Client: The target is an N-acetyltransferase domain-containing protein, and the binder is a nanobody; both chains are numbered sequentially as shown.
Target sequence: MVILRPYSPLDLDALYTICVKTGDSGRDATPLHNDLDLIGHIYAAPYGVLEPENVFVAEDENGVGGYVVGTLDTDRFADRLDTEWWPALQARYASADDMTEADQGRIGAIMQPHRSPEDLVRDYPAHIHMNLLPHLRGQRVGSRLLGLWIDQARAKGVTGIHLGASARNEGGMAFWSRSGFTRLREDGAVWFGMKL
Starting nanobody: QVQLQESGGGLVQAGGSLRLSCAASGNLSSIKAVGWYRQAPGKEREFVAAIDSLGRTYYADSVKGRFTISRDNAKNTVYLQMNSLKPEDTAVYYCASRSLSYWGQGTQVTVSS

Structure prediction before any mutation:
Amino acid sequence: MVILRPYSPLDLDALYTICVKTGDSGRDATPLHNDLDLIGHIYAAPYGVLEPENVFVAEDENGVGGYVVGTLDTDRFADRLDTEWWPALQARYASADDMTEADQGRIGAIMQPHRSPEDLVRDYPAHIHMNLLPHLRGQRVGSRLLGLWIDQARAKGVTGIHLGASARNEGGMAFWSRSGFTRLREDGAVWFGMKL
Amino acid sequence: QVQLQESGGGLVQAGGSLRLSCAASGNLSSIKAVGWYRQAPGKEREFVAAIDSLGRTYYADSVKGRFTISRDNAKNTVYLQMNSLKPEDTAVYYCASRSLSYWGQGTQVTVSS
């Protein structure tokens, strides 16, 4: 039985674990990295640490195996990351040794953090990331998690949601289209948007 | 697998203090977040406090300013210092980490008026 519930700070390990195990365009990125936390530092943990109220998790008898994270205000969140999140990581990784090529790519993103395109944020101010471990897929867990996030966002007056996905993540691409997102453009990532 | 054992509960008067300990059987430094939940009779389990591997601390609003969580990785122990205790803090307190599928027996804290 899969239970959907709000995030707790004690789910932080799960955010990191799920993120790396789905971080190769939906497949397990663990073999690509010596530092298994890098992907989570970028795409999962900052939401749990700074905006836990905007995180939901999926749990079964094996533990937490899925999440939806996000923010209602992308630019304000990015400003907050610049002061509260990135500086400690930038100091941490300034002299890191024994890094794979994939590690170095993620460290580069930490050293020069990316922001969503300005015109995209204007039309779709909120954004999300969602990942499920394989054993939770195909059970409508993703649709149910997304529904919780959207319902809360609507209640708070959010006008639009965007997300970036890898073109190589075919299951994710199909999911976003079926879920009412419009494919907007491809610019490093495939960008999807939903008006609320 | 890290296993956690709680101790330090007891009976205390309102306004008093207690320190709970959570001893780990494995390497505590490998855990991203560890902390405490509590459950009063007839109520759902409620988050109390957590500390992560970078030393950030997290508190429920009901305990902010009164409770302090800390960790000592050399002793594989997490502490919850509870000051200015209120009858509403009466509960069984459970230590937890991601490596547990089981919350243990907990330690009872009872705060009398």
Structures and outcomes alike are computed here, not measured: binding is judged from predicted models of the complex and how favorable their interfaces look. The first candidate changes Arg56 to Gly, in CDR2. What does Arg56 touch, and how does the substitution fare?

Consultant: The binder's Arg56 lies against the target's Val49 and Trp85. With glycine there, the modelled interaction gets weaker, so the starting design remains the best design so far. Gly56 has no steady contact with the target, although the binder's neighboring Leu54 now reaches Trp85. The likely reason is size: glycine has no side chain to cover that surface.

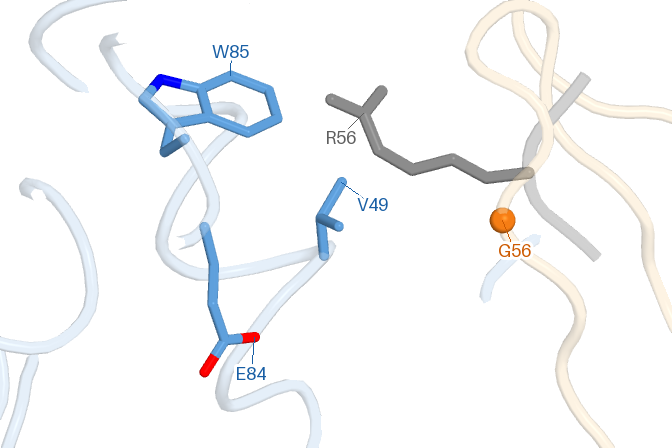
Close-up of Arg56 to Gly, with the old side chain gray, the new one orange and the target's Val49, Glu84 and Trp85 blue. Only one of the repeated predictions is pictured each time, with dashes for its possible hydrogen bonds; the text follows the consensus of the predictions, so the two can differ.

Client: Next, Asp52 to Asn, also in CDR2. It removes a negative charge and keeps nearly the same size.

Consultant: Asp52 has only a marginal contact with the target's Leu12. Even so, the asparagine candidate underperforms in silico by a wide margin, and the starting design is kept. The model no longer settles on a confident arrangement of the two proteins, so there are no reliable new contacts to read. The old contact is too slight to explain so large a drop.

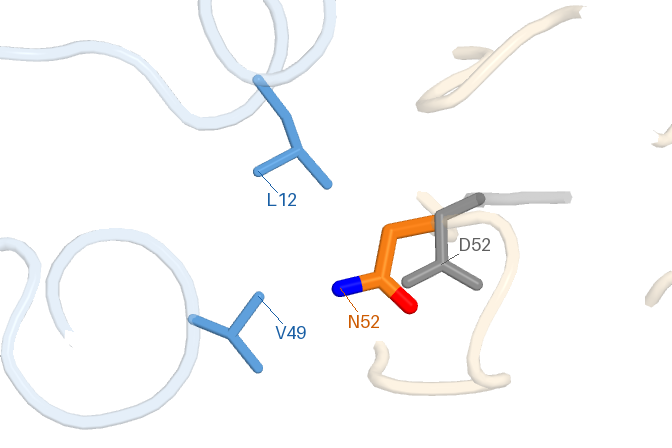
Close-up of Asp52 to Asn, with the target's Leu12 and Val49.

Client: Now CDR1: Lys32 to Arg, one positive side chain for another.

Consultant: Lys32 is busy in the starting design. It packs against the target's Leu12, Asp13 and Tyr16, its backbone hydrogen-bonds to Asp13, and its side chain forms a salt bridge with Asp37. Arginine makes the modelled interaction much weaker, again without a trustworthy placement of the binder, and the best design so far doesn't change. Since the charge is retained, charge alone can't account for the result; arginine's larger head group may fit less well, but that is only an inference.

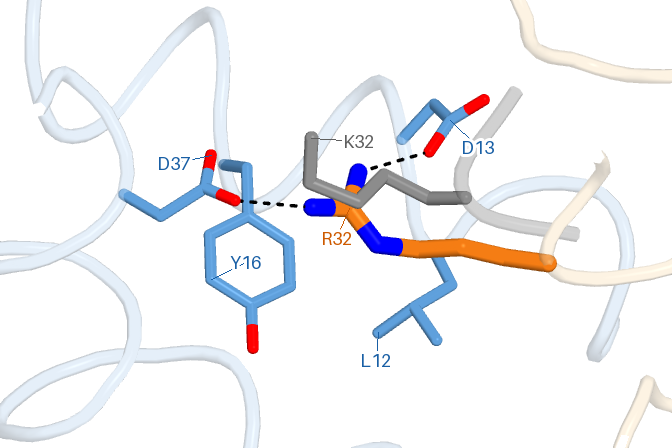
Close-up of Lys32 to Arg, with the target's Leu12, Asp13, Tyr16 and Asp37.

Client: Back to position 56, this time Arg56 to Phe. The arginine still rests on Val49 and Trp85?

Consultant: Yes, on those two target residues. The phenylalanine candidate outperforms the starting design in silico and becomes the best design so far, so Phe56 is carried forward. Phe56 packs on the target's Val49, while two binder neighbors gain contacts: Asp52 with Leu12, and Leu54 with Trp85. A plausible reason is that an uncharged aromatic ring suits the nonpolar Val49 better than a charged side chain does.

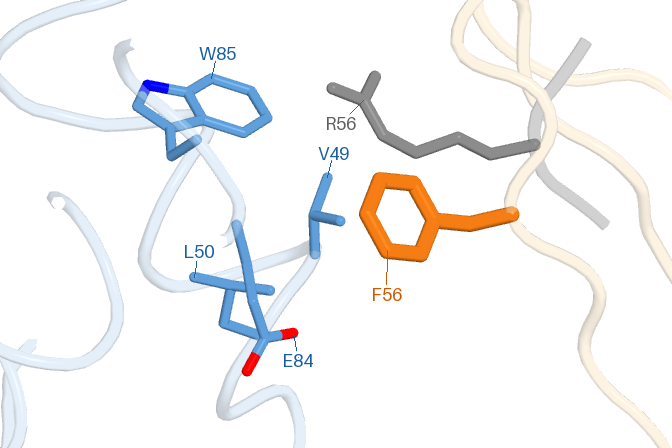
Close-up of Arg56 to Phe, with the target's Val49, Leu50, Glu84 and Trp85.

Client: The next candidate carries three substitutions: Leu54 to Trp in CDR2, and Arg98 to Gln and Ser99 to His in CDR3.

Consultant: Before the change, Leu54 packs on the target's Trp85, Arg98 grazes Leu10, and Ser99 grazes Leu10 and Ala14. The trio underperforms in silico, and the design with Phe56 stays in place. Yet the new side chains are well occupied. Trp54 hydrogen-bonds to the target's Tyr16 and packs on His41 and Leu89; Gln98 packs on Asp13; His99 packs on Arg5 and Asp11, hydrogen-bonds to Arg5, and pairs backbone to backbone with Leu10. The contacts don't explain the decline, and no single substitution can be blamed.

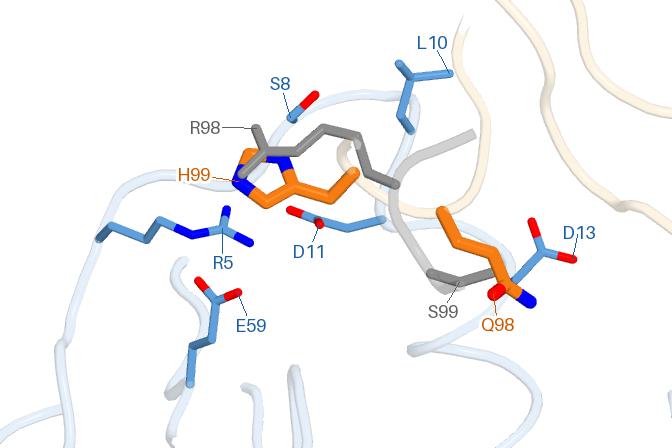
Close-up of Ser99 to His and Arg98 to Gln, the old binder laid onto the new pose, with target residues including Arg5, Leu10, Asp11 and Asp13.

Client: Another set of three: Asp52 to Asn and Tyr58 to Arg in CDR2, with Ser99 to Leu in CDR3.

Consultant: In the best design so far, Asp52 packs on the target's Leu12, Tyr58 packs on Pro9, and Ser99 only skims Leu10 and Ala14. Together the three make the modelled interaction much weaker, so none is kept. Asn52 still packs on Leu12, Arg58 covers Pro9 and Pro52, and Leu99 sits against Asp13, while the binder's unchanged Arg98 gains a salt bridge with Asp11. One possible factor is polarity, since a nonpolar leucine is a poor partner for a charged aspartate. The set doesn't isolate it.

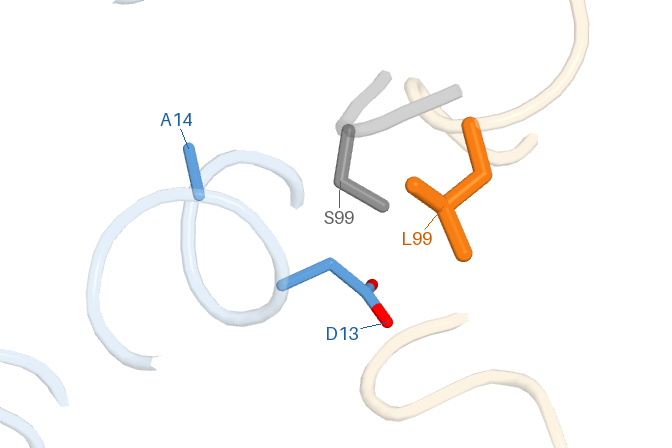
Close-up of Ser99 to Leu, with the target's Asp13 and Ala14.

Client: Three in CDR2 now: Ala50 to Arg, Asp52 to Leu and Tyr58 to His.

Consultant: Ala50 lightly touches the target's Pro9 and Leu10, Asp52 packs on Leu12, and Tyr58 packs on Pro9. This candidate falls far behind in silico, and the best design so far is unchanged. Its pose is too uncertain to give dependable contacts. Arginine is much bulkier than alanine and could crowd the space beside Leu10, though the other two changes may matter as much.

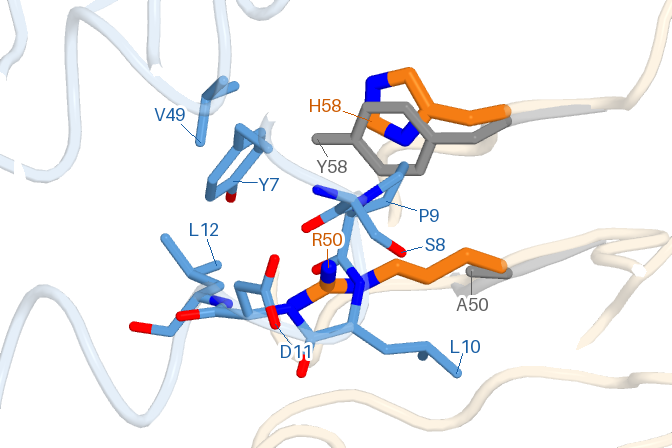
Close-up of Tyr58 to His and Ala50 to Arg, the variant laid onto the earlier design's pose, with target residues including Pro9, Leu10, Leu12 and Val49.

Client: What about Lys32 to His and Gly35 to Val in CDR1, combined with Ser99 to Trp in CDR3?

Consultant: Lys32 still has its packing on the target's Leu12, Asp13 and Tyr16, its backbone bond to Asp13 and its salt bridge with Asp37. Gly35 and Ser99 make only light contacts, the first with Leu10, the second with Leu10 and Ala14. The combination underperforms severely in silico and is dropped, with no confident pose to compare. Histidine is often uncharged, so a weaker attraction to Asp37 may contribute, but the three effects can't be separated.

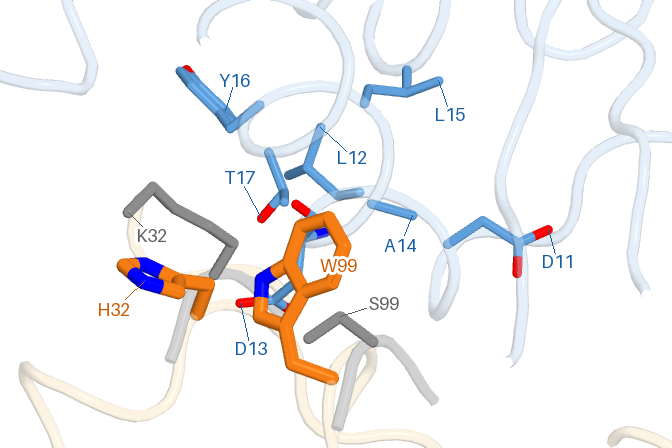
Close-up of Lys32 to His and Ser99 to Trp, the variant laid onto the earlier design's pose, with target residues including Asp11, Leu12, Asp13 and Tyr16.

Client: A single change in CDR1: Ala33 to Gly, the loss of one methyl group.

Consultant: Ala33 packs on the target's Leu10, and its backbone hydrogen-bonds to Asp13. Glycine makes the modelled interaction much weaker, and the alanine stays. No reliable arrangement emerges, so the fate of those contacts is unknown. Losing the methyl that meets Leu10 may matter, as may glycine's greater flexibility.

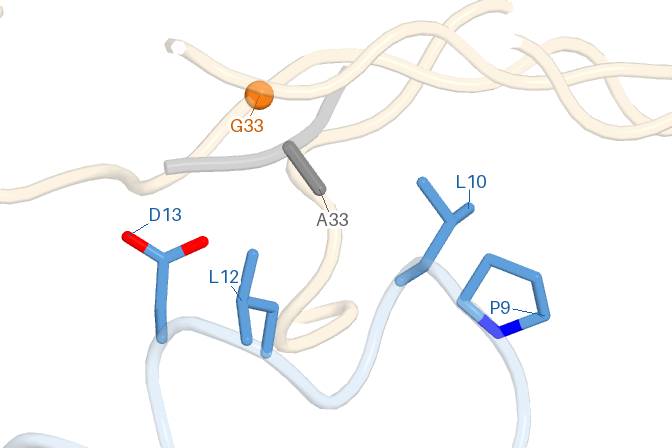
Close-up of Ala33 to Gly, the variant laid onto the earlier design's pose, with the target's Pro9, Leu10, Leu12 and Asp13.

Client: In CDR3, Leu100 to Tyr brings in a larger side chain with a hydroxyl.

Consultant: Leu100 has no steady contact with the target at this stage. The tyrosine candidate underperforms in silico, and leucine is retained. Tyr100 just reaches the target's Glu59, and the binder's Tyr58 gains packing on Val49. Nothing in these contacts accounts for the weaker result.

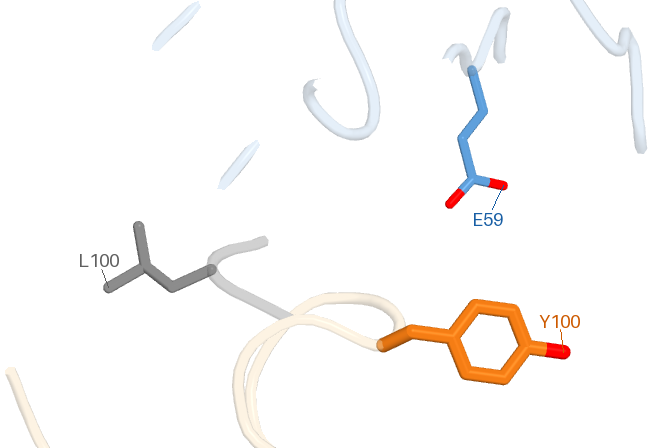
Close-up of Leu100 to Tyr, the old binder laid onto the new pose, with the target's Glu59.

Client: Then Gly35 to Asp in CDR1, Leu54 to Phe in CDR2 and Ser99 to Tyr in CDR3, all at once.

Consultant: Gly35 lies lightly against the target's Leu10, Leu54 packs on Trp85, and Ser99 brushes Leu10 and Ala14. The modelled interaction becomes far weaker with all three, and the best design so far holds. Once more the pose can't be trusted. Aspartate would bring a charge close to nonpolar Leu10, which is one possible cause among three.

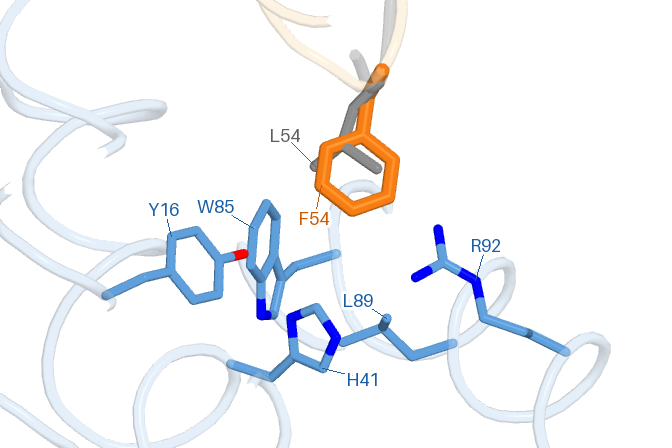
Close-up of Leu54 to Phe, the variant laid onto the earlier design's pose, with target residues including Tyr16, His41, Trp85 and Leu89.

Client: Ala96 to Gly, at the start of CDR3?

Consultant: Ala96 makes a slight contact with the target's Leu10. The glycine candidate underperforms in silico, so Ala96 stays. Gly96 keeps that slight contact, and elsewhere the binder's Ala33 adds packing on Leu12 and Arg98 forms a salt bridge with Asp11. The visible contacts, if anything, improve, so they don't explain the result.

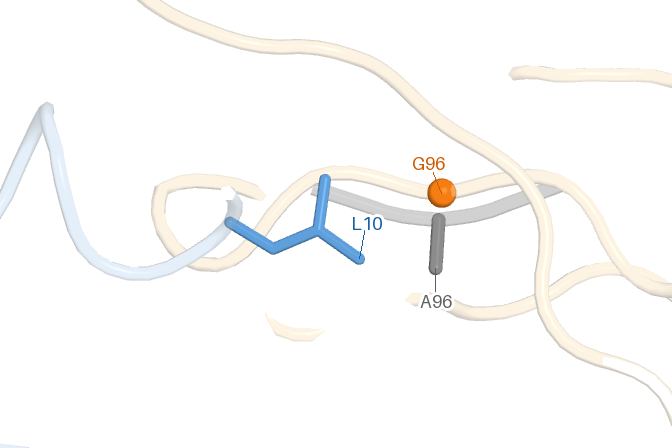
Close-up of Ala96 to Gly, with the target's Leu10.

Client: Next, Asp52 to Leu and Ser53 to Ile in CDR2, together with Arg98 to Pro in CDR3.

Consultant: Asp52 packs on the target's Leu12, Ser53 has no steady contact, and Arg98 merely grazes Leu10. This candidate outperforms by a large margin in silico and becomes the best design so far; all three substitutions are carried forward alongside Phe56. Leu52 packs on the target's Pro9, Leu12 and Val49, Ile53 on Leu12, Tyr16 and Trp85, and Pro98 on Leu10. The binder's Lys32, Phe47 and Leu54 also gain packing, on Asp37, Leu10 and Ala88 respectively, while Tyr37 loses its hydrogen bond to Ser8 and Phe47 its packing on Pro9. The likely theme is nonpolar side chains meeting a largely nonpolar surface, though the three contributions aren't separated.

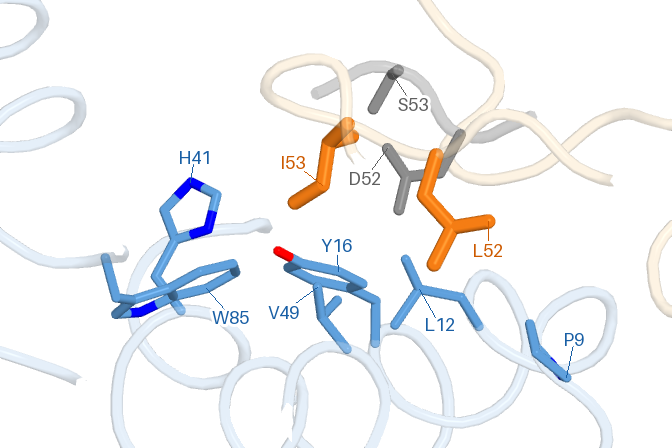
Close-up of Asp52 to Leu and Ser53 to Ile, with target residues including Pro9, Leu12, Tyr16, Val49 and Trp85.

Client: Could those positions take more bulk? Leu52 to Trp and Ile53 to Trp, with Ser99 to Leu.

Consultant: Leu52 and Ile53 have the contacts just described, and Ser99 now packs on the target's Asp11 and Ala14. The candidate underperforms by a large margin in silico, and the previous design is kept. Trp52 holds the same three target residues, but Trp53 moves to Leu89 and Arg92, and Leu99 to Asp13. The binder's Ala33 loses both its packing on Leu10 and its backbone bond to Asp13, while Phe47 trades Leu10 for Pro9. Two large tryptophans may displace the binder, though Leu99 could share the blame.

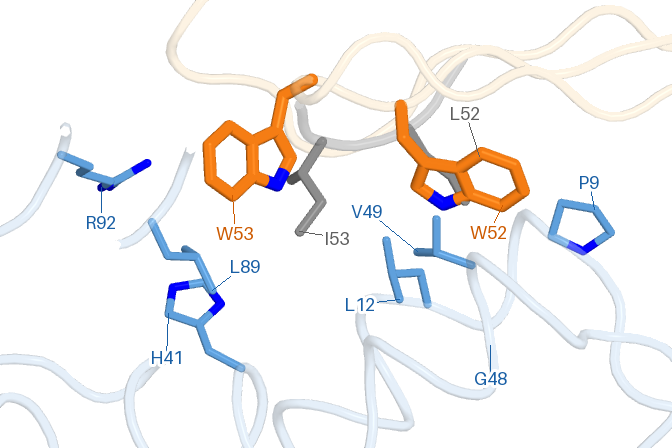
Close-up of Leu52 to Trp and Ile53 to Trp, with target residues including Pro9, Leu12, Val49, Leu89 and Arg92.

Client: Gly35 to Ala, alone, in CDR1. It adds just a methyl group.

Consultant: Gly35 touches the target's Leu10 only lightly. Alanine makes the modelled interaction much weaker, so glycine stays. Ala35 does pack on Leu10, and Ser99 gains Asp13, but the binder's Phe47 and Ala50 lose their packing on Leu10, and Lys32 loses its packing on Asp37. Even a methyl may be too large here, pushing better contacts away.

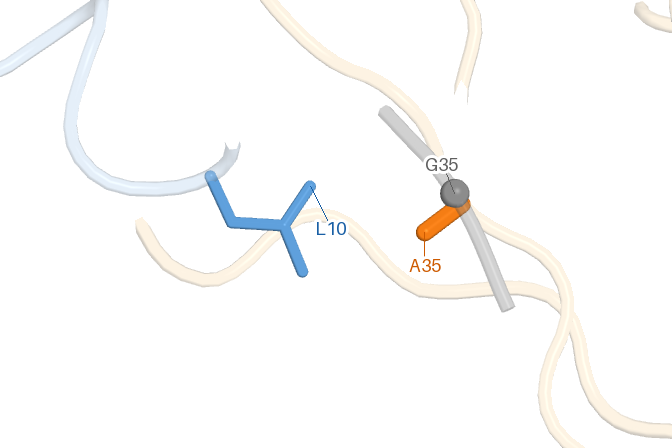
Close-up of Gly35 to Ala, with the target's Leu10.

Client: Leu100 to Gly, in CDR3?

Consultant: In the current best design, Leu100 packs on the target's Asp13. The glycine candidate underperforms in silico and isn't adopted. Gly100 has no steady contact, which fits the loss of a whole side chain.

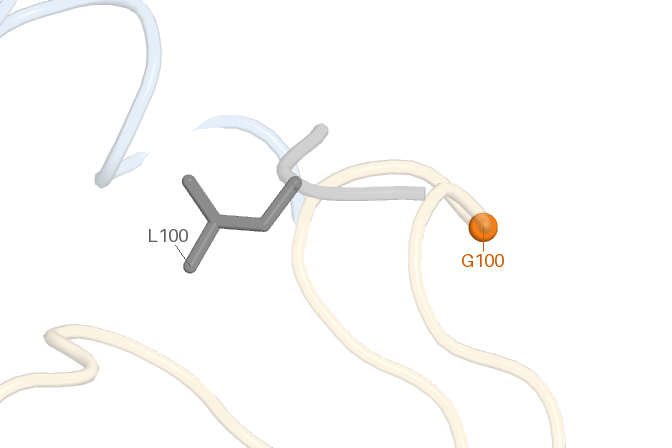
Close-up of Leu100 to Gly, the old binder laid onto the new pose, with no target residue close enough to be drawn.

Client: Three in CDR2: Leu54 to Ala, Phe56 to Gly and Tyr58 to Gln.

Consultant: Leu54 packs on the target's Trp85, Ala88 and Leu89. Phe56 packs on Val49, Leu50, Glu84 and Trp85. Tyr58 packs on Pro9 and Pro52, and its side chain hydrogen-bonds to the backbone of Val49. With all three replaced, the modelled interaction gets much weaker, and the best design so far stands. Ala54 and Gly56 have no steady contact, and Gln58 keeps only Pro9. The binder's Ile53 also loses Leu12 and Tyr16, and Lys32 its packing on Asp37. Removing so much nonpolar and aromatic surface is the probable cause.

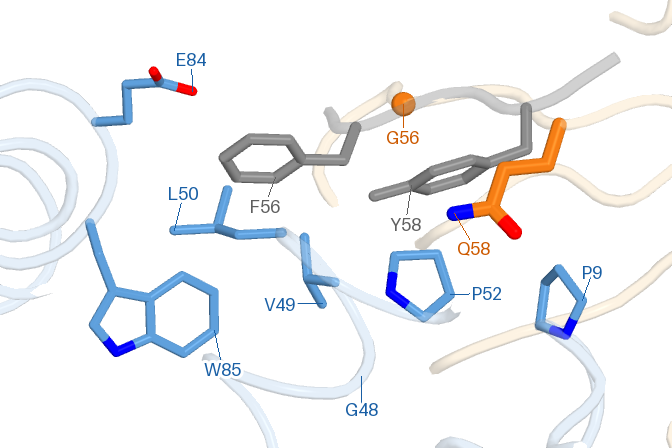
Close-up of Tyr58 to Gln and Phe56 to Gly, with target residues including Pro9, Val49, Leu50, Pro52 and Trp85.

Client: And Ser29 to Ala in CDR1 with Pro98 to Ser and Leu100 to Gly in CDR3?

Consultant: Ser29 has no steady contact, Pro98 packs on the target's Leu10, and Leu100 packs on Asp13. The trio underperforms in silico and isn't carried forward. Ala29 and Gly100 touch nothing steadily, while Ser98 packs on Leu10 and Asp13 and hydrogen-bonds to Asp13. Among the binder's other residues, Lys32 gains a salt bridge with Asp13 but loses packing on Asp37; Tyr37 and Ser99 gain hydrogen bonds, to Ser8 and, through Ser99's backbone, to Asp13; Ala33 loses its backbone bond to Asp13, and Phe47 its packing on Leu10. Leu100 to Gly is also unfavorable alone, so it may contribute here.

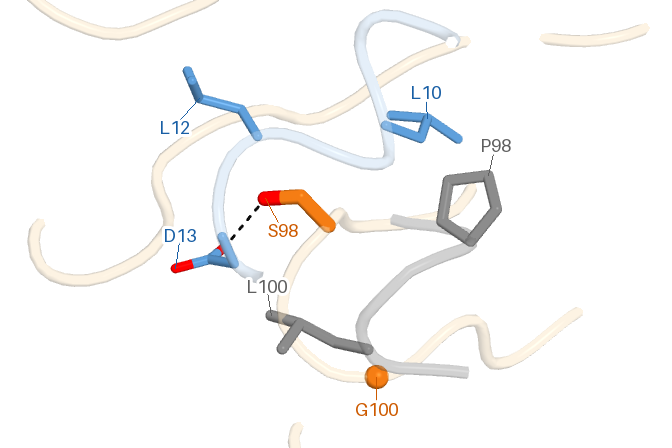
Close-up of Pro98 to Ser and Leu100 to Gly, the old binder laid onto the new pose, with the target's Leu10, Leu12 and Asp13.

Client: Which design comes out on top overall?

Consultant: The one carrying Asp52 to Leu, Ser53 to Ile, Arg56 to Phe and Arg98 to Pro. It outperforms the starting design by a large margin in silico, with a confident predicted interface.
Final nanobody: QVQLQESGGGLVQAGGSLRLSCAASGNLSSIKAVGWYRQAPGKEREFVAAILILGFTYYADSVKGRFTISRDNAKNTVYLQMNSLKPEDTAVYYCASPSLSYWGQGTQVTVSS

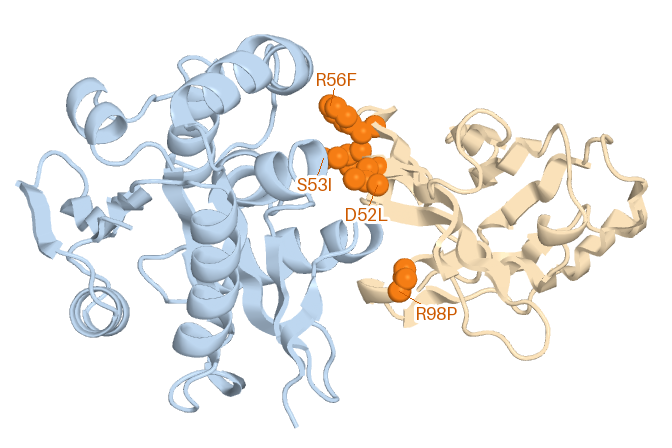
The whole final complex, with the target pale blue, the binder pale orange and the side chains that differ from the start as orange spheres.

Client: So what does this target want from a binder?

Consultant: The predictions favor a nonpolar CDR2 flanked by a precise CDR1. In CDR2, Leu52, Ile53, Leu54 and Phe56 cover the target's Leu12, Tyr16, Val49, Trp85 and neighboring residues. Position 56 has the clearest evidence: phenylalanine beats arginine, and glycine falls below arginine. Leucine at 52 and isoleucine at 53 arrive together in the best design, so their shares are unknown, and leucine at 52 also appears in a losing set. Tryptophan at both positions is unfavorable in a set with another change. Tyr58 is worth keeping, as every set replacing it does much worse.

In CDR1, Lys32 answers the target's Asp37 and Asp13, and even arginine is a poor substitute. Ala33 and Gly35 look tightly constrained beside Leu10: glycine at 33 and alanine at 35 are each strongly unfavorable alone. Ala50 is best left small, though its only replacement, arginine, was tested in a set.

In CDR3, keep Ala96 and Leu100, whose single replacements all weaken the modelled interaction. Pro98 belongs to the best set, but its own effect is unproven. Ser99 seems best left alone, since histidine, leucine, tryptophan and tyrosine appear there only in losing sets. Above all, avoid judging a substitution by contact gains alone: several candidates gain contacts and still do worse in the predictions.